Q: The target is small ribosomal subunit protein cS23 from Corallinoideae, possibly a single domain of it. The structures and outcomes discussed here all come from a structure prediction model; no assay has measured any of them.
Target sequence: MKKFTFKILWLENNVALAIDHVVDHGYSPLTSYFFWPRNDAWVQIKTELDSKPWISENDKIDLLNKATAIINYWQENGKEKSILKAQNKFPEFIFCGNN
Starting binder, the first reference: MTKEEKVEKFLERAKKLFEKALKKWKKEEGIESELDYESEFSKDEGTLIKFLVYEDYNEDGKPIRGLSIDFFDIKGKIQYLESAFKYN

The two are predicted to dock like this:
């Protein structure tokens, strides 16, 4: 069973990431939205996860690796920031933003 | 319209949409009491406002259920992501 999911705001000049905790009936917000490259969203996510001792180290590593993958994909697509391609690449995440 | 006027219009629309969703959620959950909700606003790229309400707290002071909606102003169009939860 999936314990966490990302909410992704896919924008022309930024990508924003927030994490929800998957609970018995729905999704509970775990973090605020962190914006890349406006800020170092990866470090912000790490800091937030480290502040929650009940999250296992394996889950933290998995989430940080996924954050890296999302950020790299957004950045590597140059001027083409297709939300549809991003949704296909990361079908497990929840996207909103530019088409 | 000025940037400030566009932001104010977005916030007004988002608040109205959230209050409609809150009324629906309260009905579905059987909540009759008035609920205070919190909001967090970020003006930068992809203007964002998050509304958050928690209800029914356990002995540790942690909420058992809640509603959260993130509203985004994207090129003059409002988009949103909704999260709702309930612990058993």
């Amino acid at each position: 069973m999936k314990k966490f999911t990302f909410k992704i705001l896919w924008l022309e000049n930024n990508v924003a990431l927030a994490i929800d905790h998957v609970v018995d009936h729905g999704y509970s917000p775990l973090t605020s939205y962190f914006f890349w490259p406006r800020n170092d969203a990866w470090v912000q996510i790490k800091t937030e996860l480290d502040s929650k001792p009940w999250i296992s180290e394996n889950d933290k590593i998995d989430l940080l690796n996924k954050a890296t993958a999302i950020i790299n994909y957004w950045q590597e697509n140059g001027k083409e920031k297709s939300i549809l391609k991003a949704q296909n690449k990361f079908p497990e995440f929840i996207f909103c933003g530019n088409n | 319209m000025t940037k400030e006027e566009k932001v104010e219009k977005f916030l007004e629309r988002a608040k109205k949409l959230f209050e409609k969703a809150l009324k629906k959620w309260k009905k579905e959950e059987g909540i009759e009491s008035e609920l205070d909700y919190e909001s967090e606003f970020s003006k930068d790229e992809g203007t964002l406002i998050k509304f958050l309400v928690y209800e029914d707290y356990n002995e540790d002071g942690k909420p058992i259920r809640g509603l959260s909606i993130d509203f985004f102003d994207i090129k003059g169009k409002i988009q949103y992501l909704e999260s709702a939860f309930k612990y058993n």
The first mutant carries E40→W and A84→S. What do these do?

A: Binder E40, on strand 1, grazes target S32. Binder A84, on strand 4, lies lightly against target H25, G26 and Y27. The mutant is a much poorer predicted binder, and the model finds no pose it trusts, so there are no new contacts to read. One mutation swaps a small acid for a large aromatic, a plausible source of trouble, but the pair can't be separated. The reference stays.

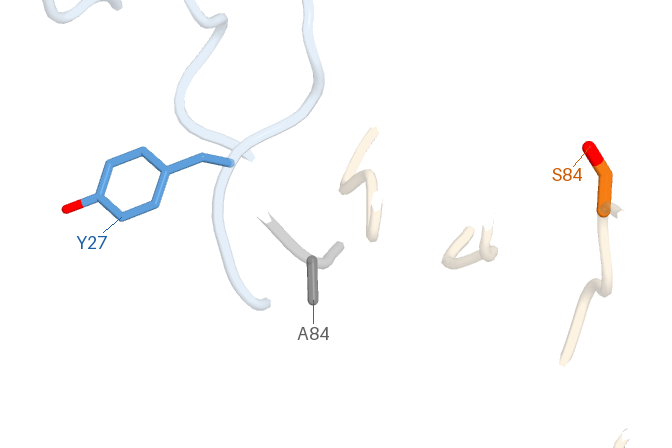
A84→S laid onto the reference's pose, with the old side chain in gray, the new one in orange and the target's Y27 in blue. The close-ups each come from a single predicted structure, whose polar contacts are dashed; a bond that most other predictions lack is treated as absent in the text.

Q: Next, E45→H and Y87→V, both in binder loops?

A: E45 packs against target N13 and hydrogen-bonds to target N14, while Y87 packs against target V23. With both changed, the modelled interface deteriorates badly and no reliable pose remains. Histidine lacks glutamate's full negative charge and valine is smaller than tyrosine; either loss could matter. The reference is unchanged.

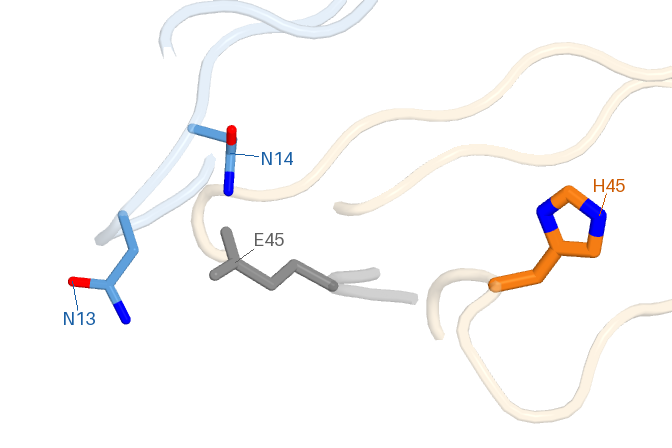
E45→H laid onto the reference's pose, beside target N13 and N14.

Q: What about E40→Y, E45→D and K50→R together?

A: E40 and E45 have the contacts already described. K50, on strand 2, sits near target K7, a pairing of like charges. The mutant ranks far lower, again without a dependable pose. Aspartate keeps the charge of E45 on a shorter side chain, and arginine keeps the positive charge beside K7, so charge alone doesn't account for the result. The three mutations remain entangled, and none is kept.

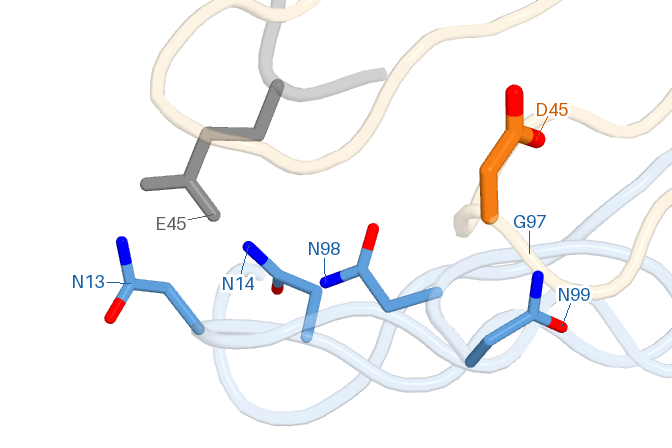
E45→D laid onto the reference's pose, with target N13, N14, G97, N98 and N99.

Q: And K75→R with S83→Q?

A: K75, in a loop, only brushes target E12 and N98. S83, on strand 4, hydrogen-bonds to target D20 and packs against target Y27. By the model, this mutant is far less likely to bind, and its placement on the target is uncertain. Arginine preserves the charge of K75, while glutamine is bulkier than serine, so crowding at 83 is one possible reason. The reference stands.

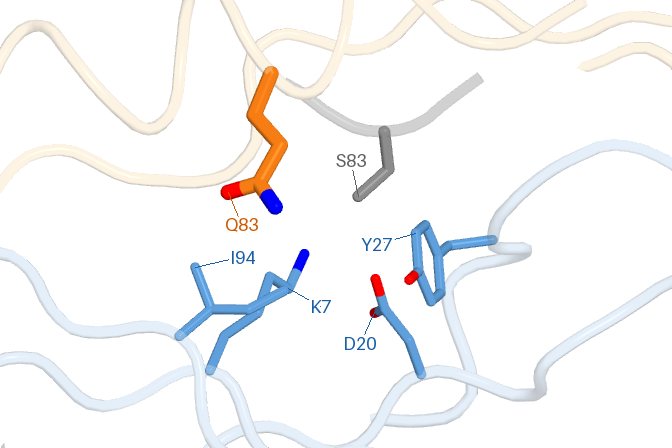
S83→Q laid onto the reference's pose, near target K7, D20, Y27 and I94.

Q: The next mutant has G46→L and S83→L.

A: G46, in a loop, has no lasting contact with the target; S83 has the contacts just given. The result is a far poorer predicted binder with no trustworthy pose. Leucine can't hydrogen-bond through its side chain, so the link from S83 to target D20 would be lost, though G46→L may share the blame. Neither mutation is carried forward.

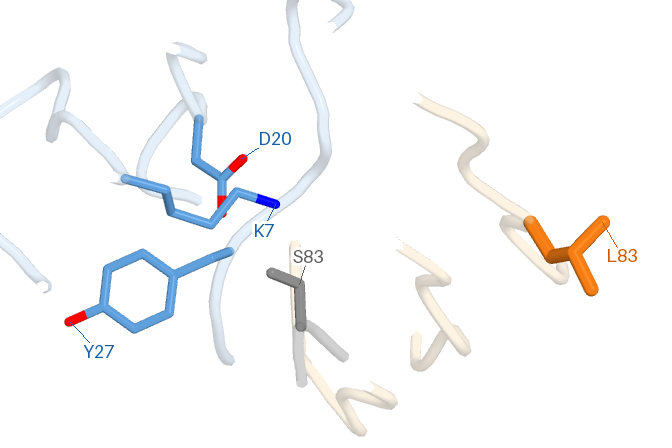
S83→L laid onto the reference's pose, near target K7, D20 and Y27.

Q: Now S42→D and L48→I, on neighboring strands of the binder?

A: S42, on strand 1, has no steady target contact. L48, on strand 2, packs against target Y33. This mutant ranks far higher. I48 now packs against target L9, Y33 and F35, and D42 lightly touches Y33 and F35. Elsewhere, K50 gains packing on Y33, L52 gains packing on target P29, and S83 hydrogen-bonds to the backbone of Y27, though F85 loses V23. A likely reason is the wider nonpolar contact at 48, but the two mutations aren't separated. Both enter the new reference.

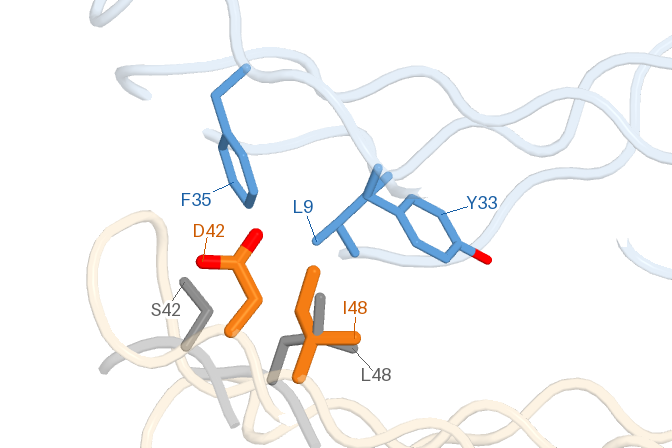
S42→D and L48→I beside target L9, Y33 and F35.

Q: On that reference, what of E45→A and Q79→I?

A: E45 now forms a salt bridge with target R38. Q79, on strand 4, packs against target G97 and hydrogen-bonds to its backbone. The modelled interface deteriorates sharply, and the pose is no longer reliable. Alanine and isoleucine have nonpolar side chains that can't replace those polar links, which probably contributes. The reference keeps E45 and Q79.

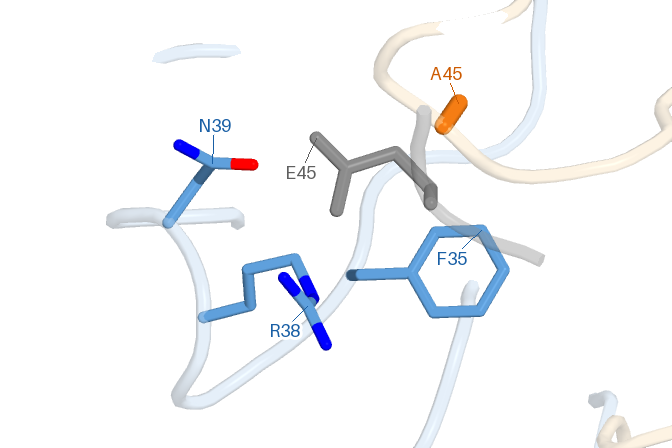
E45→A laid onto the reference's pose, near target F35, R38 and N39.

Q: Then L81→M, K86→R and N88→R, toward the end of the chain?

A: L81, on strand 4, packs against target K7, I94 and C96. K86, on the same strand, packs against target H25 and pairs with it backbone to backbone. N88, in the final loop, packs against target D24, with a backbone hydrogen bond to it. The mutant is a poorer predicted binder, though its pose holds. M81 keeps its neighbors and adds F95, R86 keeps its contacts, and R88 keeps the hydrogen bond but loses the packing. That loss may count, but the contacts offer no full explanation. The reference remains.

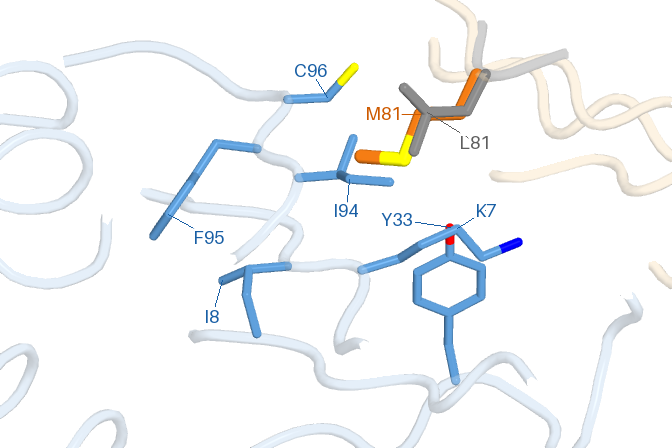
L81→M among target K7, I8, Y33, I94, F95 and C96.

Q: How does L52→A with K75→E fare?

A: L52, on strand 2, packs against target P29, and K75 still brushes E12 and N98. This one ranks far lower. A52 has no steady contact, while E75 gains a hydrogen bond to N98. E40 loses its hydrogen bond to S32, and both I48 and K50 lose their packing on Y33. Alanine is probably too small to fill leucine's place, and E75 puts a negative charge near E12; which matters more is unresolved. Neither is adopted.

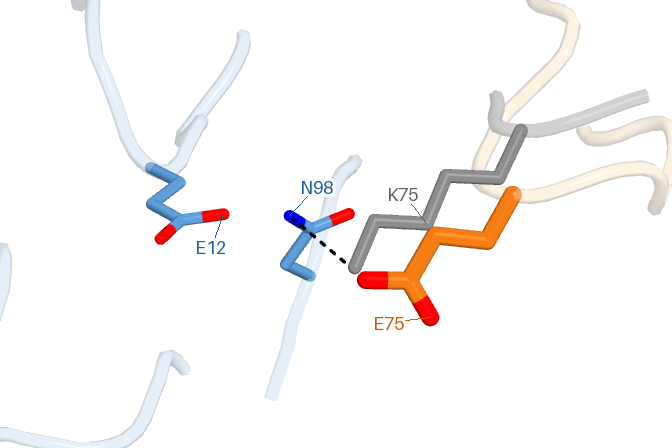
K75→E beside target E12 and N98.

Q: E45→G, I48→F and L52→F come together next.

A: In the reference, E45 pairs with R38, I48 packs against L9, Y33 and F35, and L52 packs against P29. The mutant is far less likely to bind, by the model. G45 just grazes R38, F48 retains only Y33, and F52 has no steady contact. S83 picks up hydrogen bonds to target K7 and D20, which evidently don't compensate. Larger aromatic rings seem to fit poorly here, and glycine removes a charge, but the three effects are mixed. The reference is kept.

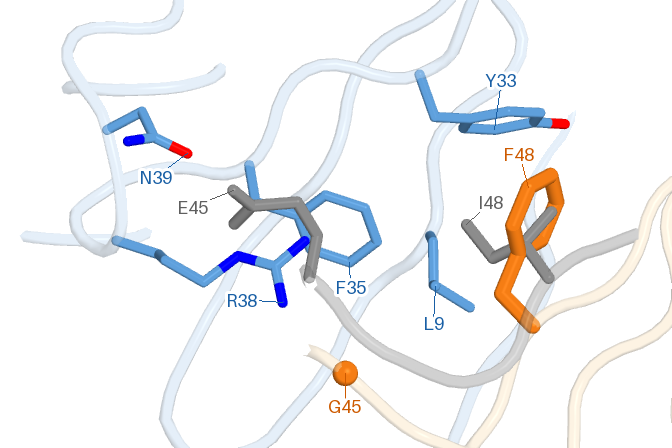
E45→G and I48→F near target L9, Y33, F35, R38 and N39.

Q: And E40→K, E45→P, A84→M?

A: E40 hydrogen-bonds to S32, E45 has its salt bridge with R38, and A84 lightly touches H25 and G26. The predicted interface is worse, by a plain margin rather than a collapse. K40 only grazes S32, P45 packs against F35 instead of pairing with R38, and M84 touches what alanine did. Losing the acid opposite R38 is a reasonable suspect, not a proven one. All three are dropped.

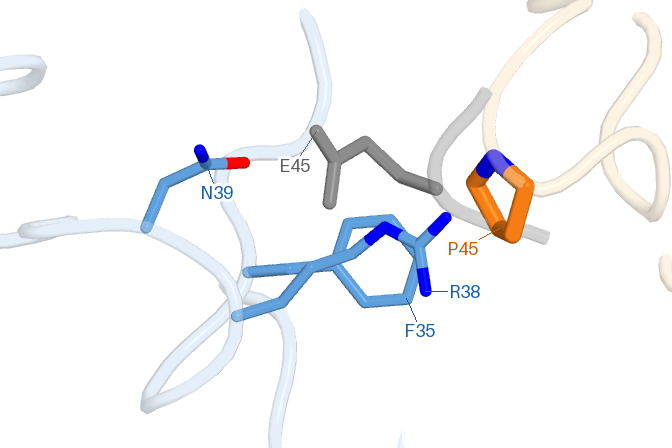
E45→P near target F35, R38 and N39.

Q: What happens with E45→Q, S83→A and N88→Y?

A: E45 holds R38, S83 packs against Y27 and hydrogen-bonds to its backbone, and N88 packs against D24 with a backbone hydrogen bond. The mutant is a much poorer predicted binder. Q45 still packs against F35 and R38 and hydrogen-bonds to R38, but A83 and Y88 merely brush their old partners. Lost polar contacts at 83 and 88 are the likely problem, with no way to divide the cost. The reference persists.

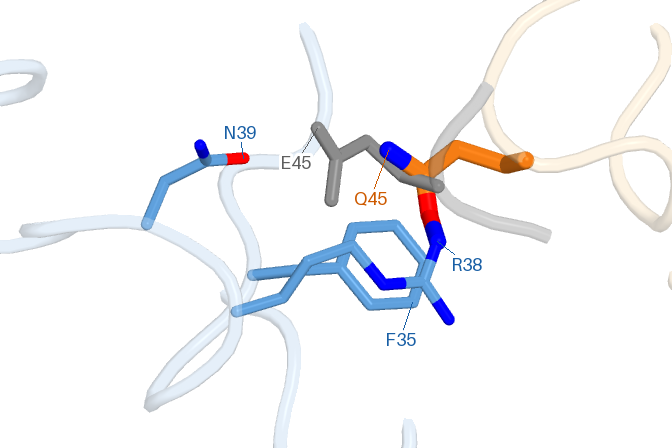
E45→Q near target F35, R38 and N39.

Q: L11→I, on helix 1, and D56→G, in a loop?

A: Neither original residue has a steady target contact. The mutant ranks higher, yet the new residues don't reach the target either. The contacts leave the gain unexplained. I11 and G56 join D42 and I48 in the reference.

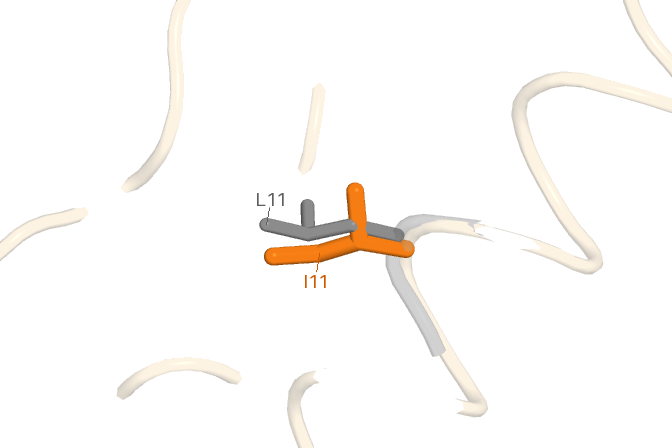
L11→I, with no target residue close enough to show.

Q: Two loop mutations follow, E32→D and G46→D.

A: Neither site has a steady target contact, before or after. Even so, the mutant is a poorer predicted binder. Binder D44 loses its packing on R38 while gaining a backbone hydrogen bond to it, and N88 loses a hydrogen bond to H25. Those shifts may matter, but nothing ties them to either mutation. The reference stays put.

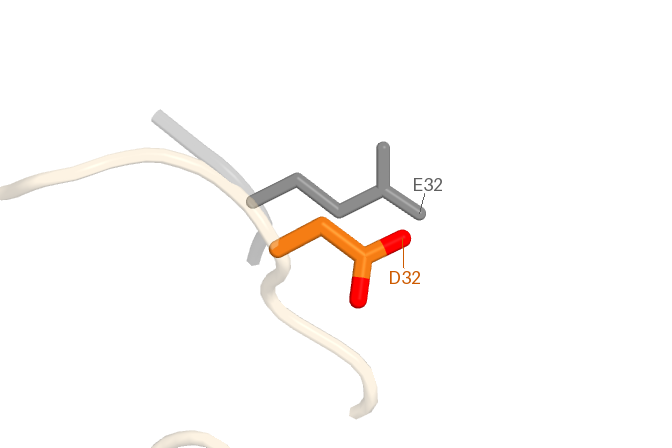
E32→D, with no target residue close enough to show.

Q: L52→Q, K75→G and F85→W?

A: L52 packs against P29. K75 has no steady contact in this reference. F85, on strand 4, packs against G26, Y27, S28 and P29. The modelled interface becomes far worse. W85 keeps all four neighbors, whereas Q52 only skims P29, so a polar side chain against proline is the more visible weakness, though not an isolated one. None is retained.

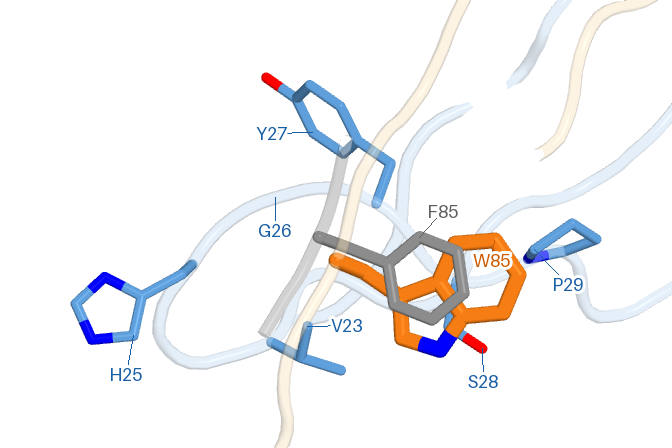
F85→W among target V23, H25, G26, Y27, S28 and P29.

Q: Finally, K43→S on strand 1, G46→D in a loop, and D73→Y on strand 3?

A: None of the originals has a steady target contact. The mutant is a better predicted binder. D46 grazes target L11, while S43 and Y73 still make no steady contact. Around them, E45 leaves F35 and R38 and hydrogen-bonds to N13, I74 packs against L11, and K75 forms a salt bridge with E12. That new charge pairing may help, but no single mutation can be credited. All three are carried forward.

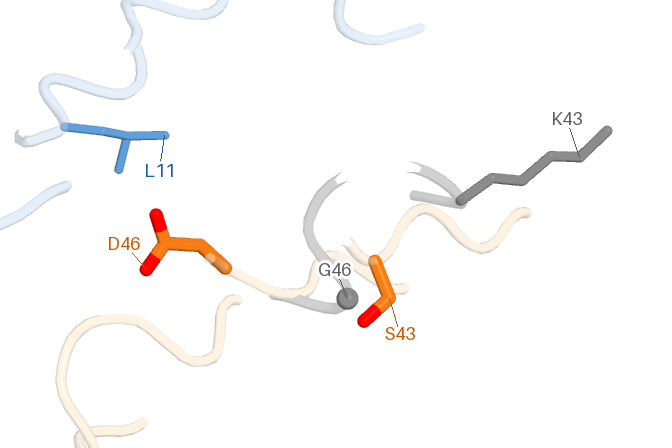
K43→S and G46→D, with the old binder laid onto the new pose, near target L11.

Q: Which design is best overall, and how does it compare with the start?

A: It is this last mutant, which ranks far higher than the starting binder and has a confidently predicted interface. It combines L11→I, S42→D, K43→S, G46→D, L48→I, D56→G and D73→Y.
Final binder: MTKEEKVEKFIERAKKLFEKALKKWKKEEGIESELDYESEFDSDEDTIIKFLVYEGYNEDGKPIRGLSIDFFYIKGKIQYLESAFKYN

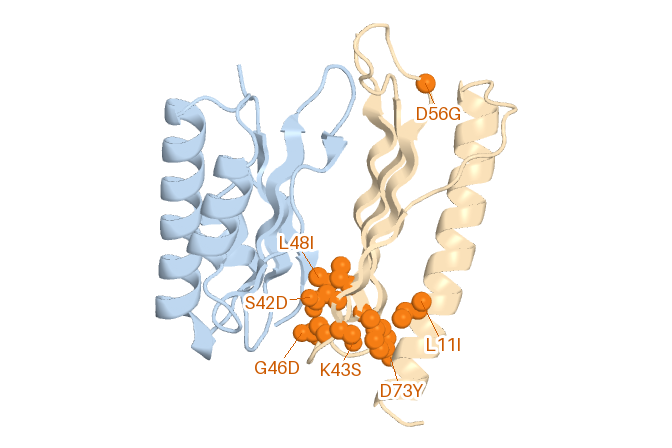
The whole final complex, with the target in pale blue, the binder in pale orange and the side chains that differ from the start as orange spheres.

Q: So what does this target want from a binder?

A: The predictions favor a nonpolar center with charged and polar contacts around it. I48 covers L9, Y33 and F35. Its mutant improved alongside S42→D, while phenylalanine at 48 appeared in a losing one. L52 belongs on P29: alanine, phenylalanine and glutamine all accompanied large losses. L81 and F85 are best left alone, since methionine and tryptophan kept the contacts without a gain. F72 also packs in this center, but was never varied.

Around it, acids suit R38: D42 and D44 both pair with it in the final model. Glutamate is favored at 45, where every substitute came in a losing mutant, though its partner shifts between R38 and N13. D70 pairs with K7, and K75 with E12, so avoid an acid at 75. Keep S83 small and able to hydrogen-bond near Y27, Q79 by G97, E40 by S32 and N88 by D24.

Most of these lessons come from combined mutations, so they are leanings, not proofs. Position 46 stays open, since aspartate appeared in both a losing and a winning mutant. The gains that came with changes at 11, 56, 43 and 73, away from direct contact, are a reminder that contacts don't explain everything.